The target is an HNH endonuclease signature motif containing protein from Paenibacillus.

Target sequence: MTYFKYVDSLSGLVNYEPSSTTWKKVPNPTPWDSSKDRGAYITYYINTYGNPGWDWASYDIHHIKPREYGGGNEKSNLIPVPRSIHQQLITAWWNSYNKG

Starting nanobody, numbered sequentially along the chain: QVQLVESGGGLVQAGGSLRLSCAASGFIEDVPRLAWYRQAPGKEREWVAAIIVLLDETKYADSVKGRFTISRDNAKNTVYLQMNSLKPEDTAVYYCYVLGRGEYWGQGTQVTVSA

Co-folded model of the target and the binder:
């Protein structure tokens, strides 16, 4: 399964796949509140990178390094992704990660 | 750590030009975003210009389009902002910004445009 390297056009961040190091799940993933933290991120995004003019309801805020593998909420680890791309390509790839 | 040092600010009459420079102590060649921001007294910091490095694209806030140009020199690890046709409304502290493995901000350089 090929990793989809989504590029966010305003931040310039790229959803790169993990390097050659195999990441391990962590016991206490960084918390993320899907309403409070999402809203704060969207405000930060618009104020920092500009208003992209899209409907945010159709976008997910994806952690480039997933929280379950130790990823944090730093801005360099957060990227808005269209929900269809997130679910169909990115999440699908992560579901197969470490399955041998 | 990436340290950013801006220079080139100063006092200029309306209609004049200034070139800001931002020297980086770390590698900035492959970072996602290089940008300039500004903050006028009593206002929030606002985005001015950016280089989206992977896409090789430049983007500008509407208030500066056609007047400002962002560029970079990778050999010198330096980002520039050429500001032409300056207006009193452009008076602000200008900050260099690098989005890489973290967010890195310069300490700012004052630009003052007199009528």
């Amino acid at each position: 399964m090929t990793y989809f390297k989504y590029v966010d056009s305003l931040s310039g961040l790229v959803n790169y796949e993990p390097s050659s190091t195999t990441w391990k799940k962590v016991p206490n993933p960084t918390p993320w509140d899907s309403s409070k933290d999402r809203g704060a991120y969207i405000t930060y995004y618009i104020n920092t990178y500009g208003n992209p003019g899209w409907d945010w309801a159709s976008y997910d805020i994806h952690h480039i390094k997933p929280r379950e593998y130790g990823g944090g909420n730093e801005k360099s680890n957060l990227i808005p992704v269209p929900r269809s791309i997130h679910q169909q390509l990115i999440t699908a790839w992560w579901n197969s990660y470490n399955k041998g | 750590q990436v340290q950013l040092v801006e220079s080139g600010g100063g006092l200029v009459q309306a209609g004049g030009s200034l070139r800001l420079s931002c020297a980086a102590s770390g590698f900035i060649e492959d970072v996602p975003r290089l940008a300039w921001y500004r903050q006028a007294p009593g206002k929030e910091r606002e985005w001015v210009a950016a280089i989206i490095v992977l896409l090789d694209e430049t983007k500008y806030a509407d208030s500066v389009k056609g007047r400002f140009t962002i560029s970079r020199d990778n050999a010198k690890n330096t980002v520039y902002l050429q500001m032409n046709s300056l207006k009193p409304e452009d008076t602000a502290v200008y900050y260099c910004y690098v989005l890489g493995r973290g967010e890195y901000w310069g300490q700012g350089t004052q630009v003052t445009v007199s009528a």

All structures and binding outcomes here are computed predictions, and none is measured.

The first design carries Arg33Lys in the binder's CDR1 and scores far below the starting nanobody, which remains the incumbent. Arg33 hydrogen-bonds to the backbone of target Leu10, in a loop, and Thr48, in a helix, while resting against Ser11 and Tyr49. With lysine, no reliable binding mode emerges. The charge is unchanged, so the likely loss is the branched guanidinium group, which can bridge backbone sites that a single amine may not span.

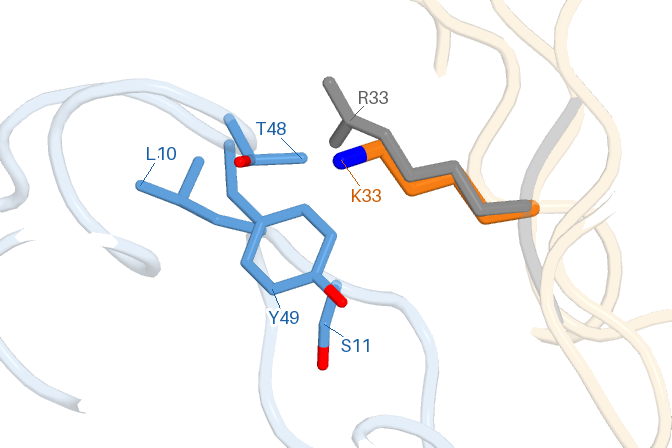
Arg33Lys overlaid on the earlier pose, with the old side chain in gray, the new one in orange and target Leu10, Ser11, Thr48 and Tyr49 in blue. Dashes in these pictures mark polar contacts in a single prediction; only those that persist from model to model count as bonds in the text.

With Pro32Ala in CDR1 and Gly102Ala in CDR3, the modelled interface improves, and both substitutions enter the incumbent. Ala32 lies against target Gly12 and Leu13 as proline did, and position 102 still only grazes target Ser76. The new contact is elsewhere, a hydrogen bond from binder Tyr97 to target Tyr49. Altered backbone flexibility may let the loops settle differently, but neither substitution can be credited alone.

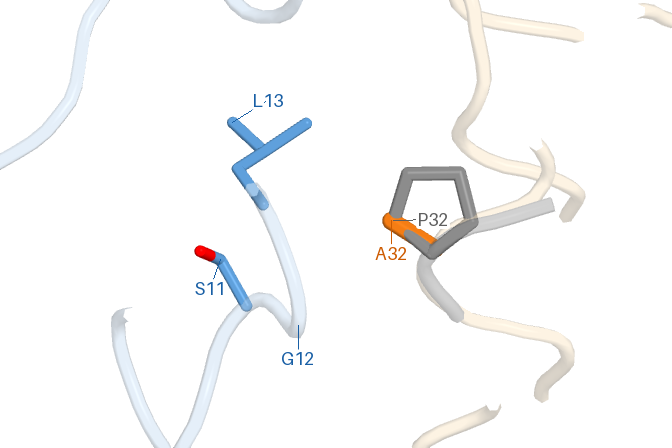
Pro32Ala beside target Ser11, Gly12 and Leu13.

Leu54Pro in CDR2, paired with Ala102Ser, is expected to hurt binding badly and is dropped. Leu54 makes hydrophobic contact with target Val7 and Val14, whereas Ala102 is peripheral. The variant cannot be placed with confidence. Proline may distort CDR2 and uncover the two valines, though a contribution from the serine cannot be excluded.

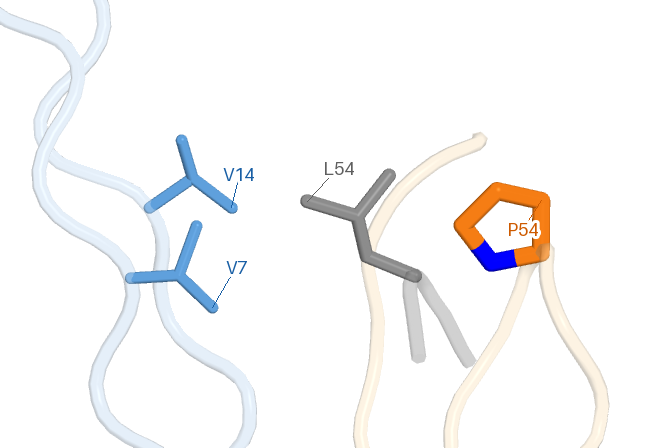
Leu54Pro superimposed on the earlier pose, near target Val7 and Val14.

The design combining Ala32Tyr and Ala102Leu scores far below the incumbent. Tyr32 keeps the contacts with target Gly12 and Leu13 and extends to Val14 and Tyr16, while Leu102 still just brushes Ser76. However, the hydrogen bond between binder Tyr97 and target Tyr49 disappears. Extra bulk at one or both positions may shift the binder, so that reaching more of the target loop comes at a cost on the helix.

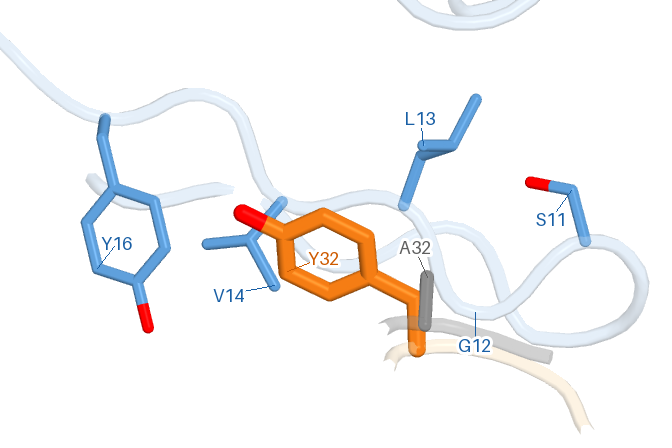
Ala32Tyr with target Ser11, Gly12, Leu13, Val14 and Tyr16.

Arg33Phe is predicted to destabilize the complex severely, and the arginine stays. No dependable arrangement of the two proteins is found. A phenyl ring offers a flat packing surface but has no donors for the backbone of target Leu10 and Thr48, which suggests that packing alone is insufficient here.

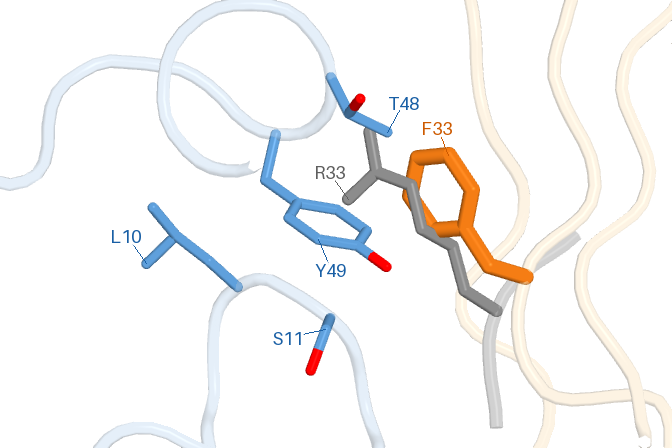
Arg33Phe with target Leu10, Ser11, Thr48 and Tyr49.

When Arg33Leu is joined by Arg101Lys in CDR3, the modelled interface deteriorates sharply, and neither is kept. The binder's position becomes uncertain. Residue 101 hydrogen-bonds to target Ser76 through its own backbone, which lysine could also do, while leucine cannot reproduce the side-chain hydrogen bonds of Arg33. Position 33 is therefore the likelier cause.

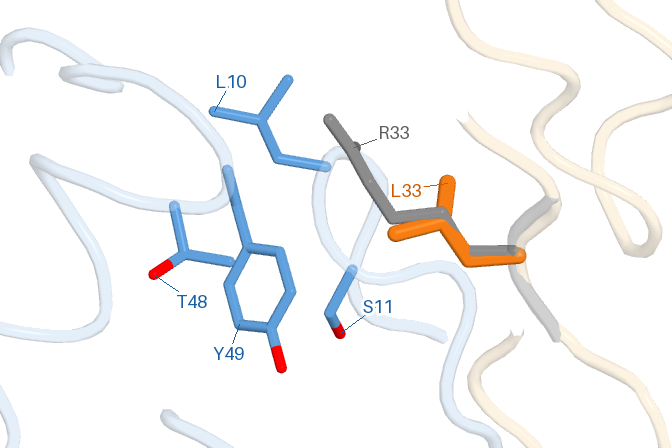
Arg33Leu set onto the earlier pose, among target Leu10, Ser11, Thr48 and Tyr49.

Arg101Glu is expected to help binding and is carried forward. The backbone hydrogen bond to target Ser76 is present before and after, so the contacts do not explain the gain. A negative charge may suit the neighbourhood of target Lys75 better than a positive one, although no salt bridge from Glu101 is seen.

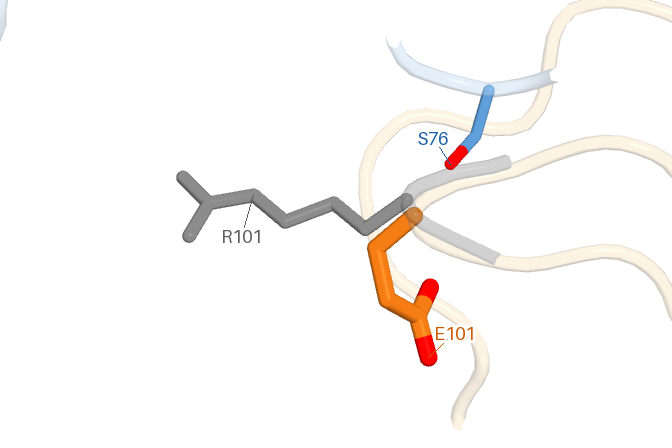
Arg101Glu next to target Ser76.

Leu99Pro, in CDR3, scores far below the new incumbent. Leu99 sits among target Ser11, Leu13, Tyr49 and Ser76, where the loop meets the helical surface, and the proline variant has no convincing docked position. Proline probably fills this space poorly and may also bend the CDR3 backbone.

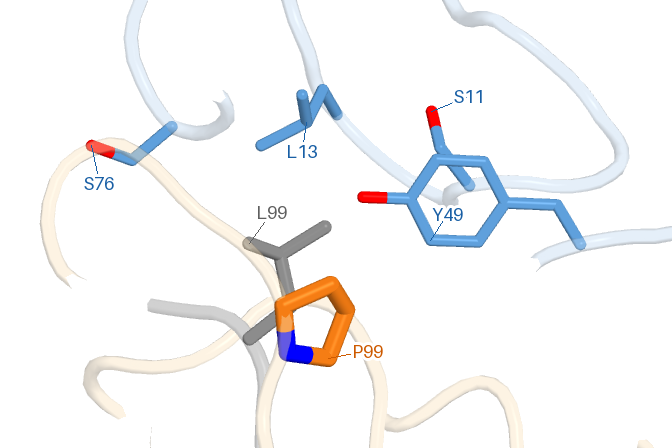
Leu99Pro overlaid on the earlier pose, with target Ser11, Leu13, Tyr49 and Ser76.

Together, Tyr97His and Leu99Gly are predicted to destabilize the complex greatly, leaving the incumbent unchanged. Tyr97 both leans on and hydrogen-bonds to target Tyr49, but neither His97 nor Gly99 holds a persistent target contact. The losses spread: binder Arg33 gives up its bond to the target Thr48 backbone, Glu101 its bond to Ser76, and Glu103 its packing against Lys75. One or both of the replaced side chains seem to brace the surrounding interface.

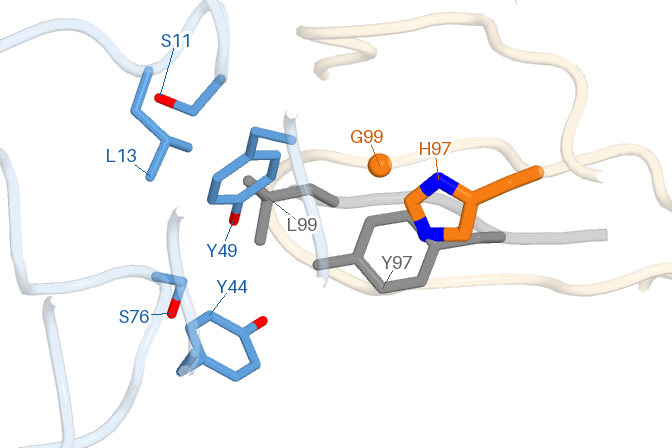
Leu99Gly and Tyr97His facing target Ser11, Leu13, Tyr44, Tyr49 and Ser76.

Lys59Pro, in CDR2, scores about level with the incumbent and is not adopted. Pro59 loses the lysine's contact with target Leu10, and binder Ile52 also comes away from that residue, while binder Glu103 picks up packing against target Tyr44. These changes may offset one another, or the packing around Leu10 may contribute relatively little.

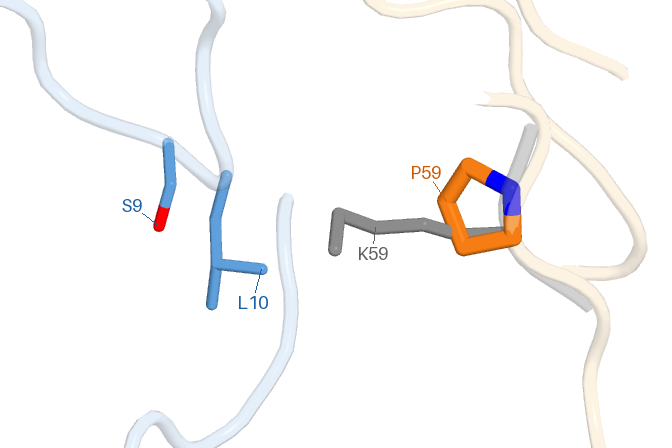
Lys59Pro near target Ser9 and Leu10.

The next design pairs Ile52Ala in CDR2 with Leu99Asp and is expected to hurt binding substantially, so it is set aside. It yields no trustworthy complex. Alanine shortens a side chain that meets target Leu10, and aspartate would put a charge beside target Leu13 and Tyr49, where shedding its water is probably costly. The two effects cannot be separated.

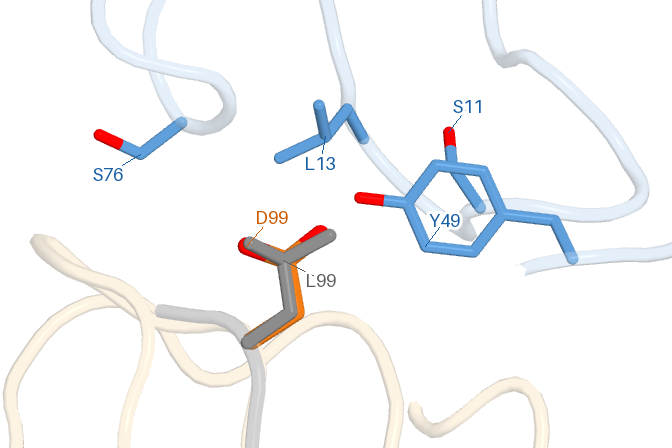
Leu99Asp mapped onto the earlier pose, beside target Ser11, Leu13, Tyr49 and Ser76.

With Arg33Lys and Ile52Asp, the modelled interface deteriorates markedly, and the incumbent stands. Both original residues engage target Leu10, one at its backbone and the other by packing, and the variant has no well-defined placement. Aspartate looks a poor partner for leucine, but Arg33Lys alone already causes a large predicted loss, so little can be concluded about position 52.

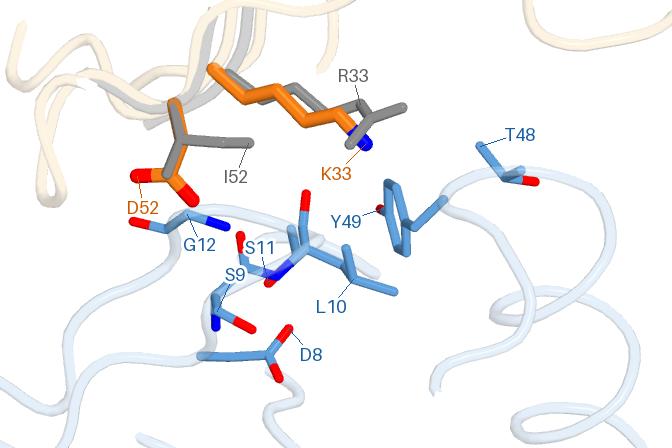
Arg33Lys and Ile52Asp superimposed on the earlier pose, with target Asp8 through Gly12, Thr48 and Tyr49.

Arg33Lys on its own, now in the background of Ala32, Glu101 and Ala102, again scores far below the incumbent. Once more the binding geometry is unresolved. The gains made elsewhere apparently do not relieve the need for arginine's bridge between target Leu10 and Thr48.

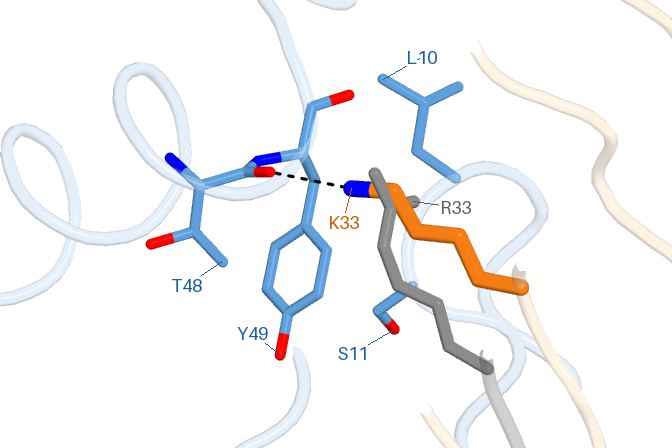
Arg33Lys among target Leu10, Ser11, Thr48 and Tyr49.

Tyr97Thr with Leu99Lys is predicted to destabilize the complex strongly and is discarded. The variant lacks a credible bound orientation. Threonine is probably too short to reproduce tyrosine's contacts with target Tyr49, and lysine brings a charge to the partly hydrophobic site of Leu99. Designs with either charge at position 99 thus fare poorly, though each also carries a second substitution.

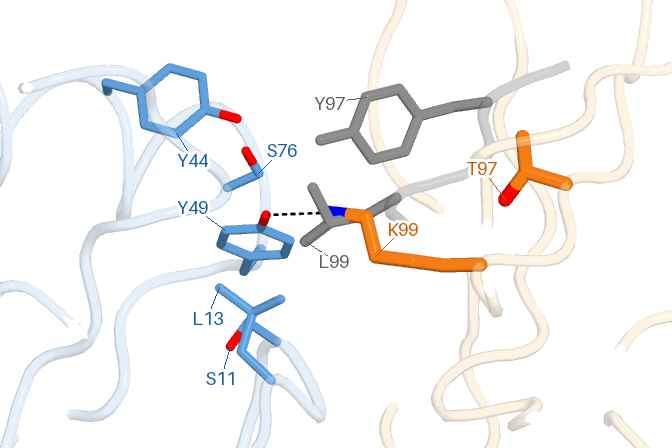
Leu99Lys and Tyr97Thr with target Ser11, Leu13, Tyr44, Tyr49 and Ser76.

Lys59Arg leaves predicted binding essentially unchanged, and the incumbent retains lysine. Arginine rests against target Leu10 just as lysine does. Since proline is also tolerated, position 59 appears to place few demands on its side chain.

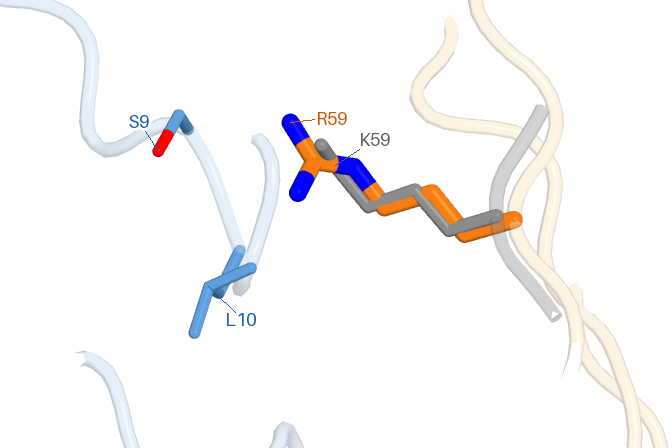
Lys59Arg beside target Ser9 and Leu10.

Leu54Val scores above the incumbent and replaces it. Val54 keeps the contact with target Val14 and gives up the one with Val7, which binder Leu55 still covers. Losing a contact does not explain the gain; the compact, beta-branched side chain may simply fit this loop with less strain.

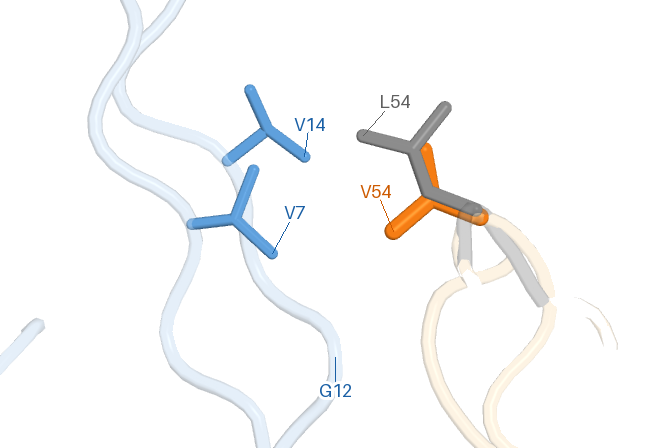
Leu54Val with target Val7, Gly12 and Val14.

This last design is the best overall. It carries Pro32Ala, Leu54Val, Arg101Glu and Gly102Ala, scores far above the starting nanobody, and has a confidently predicted interface.

Final sequence: QVQLVESGGGLVQAGGSLRLSCAASGFIEDVARLAWYRQAPGKEREWVAAIIVVLDETKYADSVKGRFTISRDNAKNTVYLQMNSLKPEDTAVYYCYVLGEAEYWGQGTQVTVSA

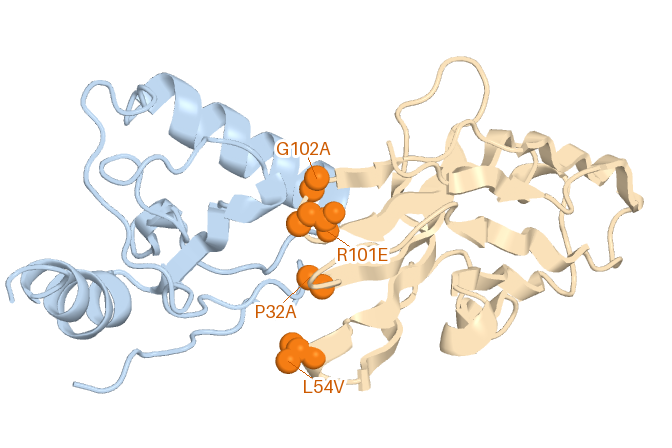
The whole final complex, with the target in pale blue, the binder in pale orange and the side chains that differ from the start as orange spheres.

The predictions favor a binder that ties the target's Val7 to Val14 loop to the helical surface formed by Tyr44, Thr48, Tyr49, Lys75 and Ser76. Binder Arg33 and Leu99 touch both regions and appear to carry the interface. Position 33 calls for arginine, with its hydrogen bonds to the target backbone, and position 99 for a hydrophobic side chain of leucine's shape. Around them, binder Tyr97 hydrogen-bonds to target Tyr49, framework Tyr37 to the Thr48 backbone and Glu103 to Tyr44, although Tyr97 is never varied alone and the other two are untested.

At the edges, the predictions favor valine at binder position 54, glutamate over arginine at 101, and the pair of alanines at 32 and 102, while position 59 is permissive. They argue against replacing Arg33, even with lysine, and against proline at 99. On the evidence of paired substitutions only, they also disfavor glycine or a charge at 99, proline at 54, and bulky residues at 32 and 102 together.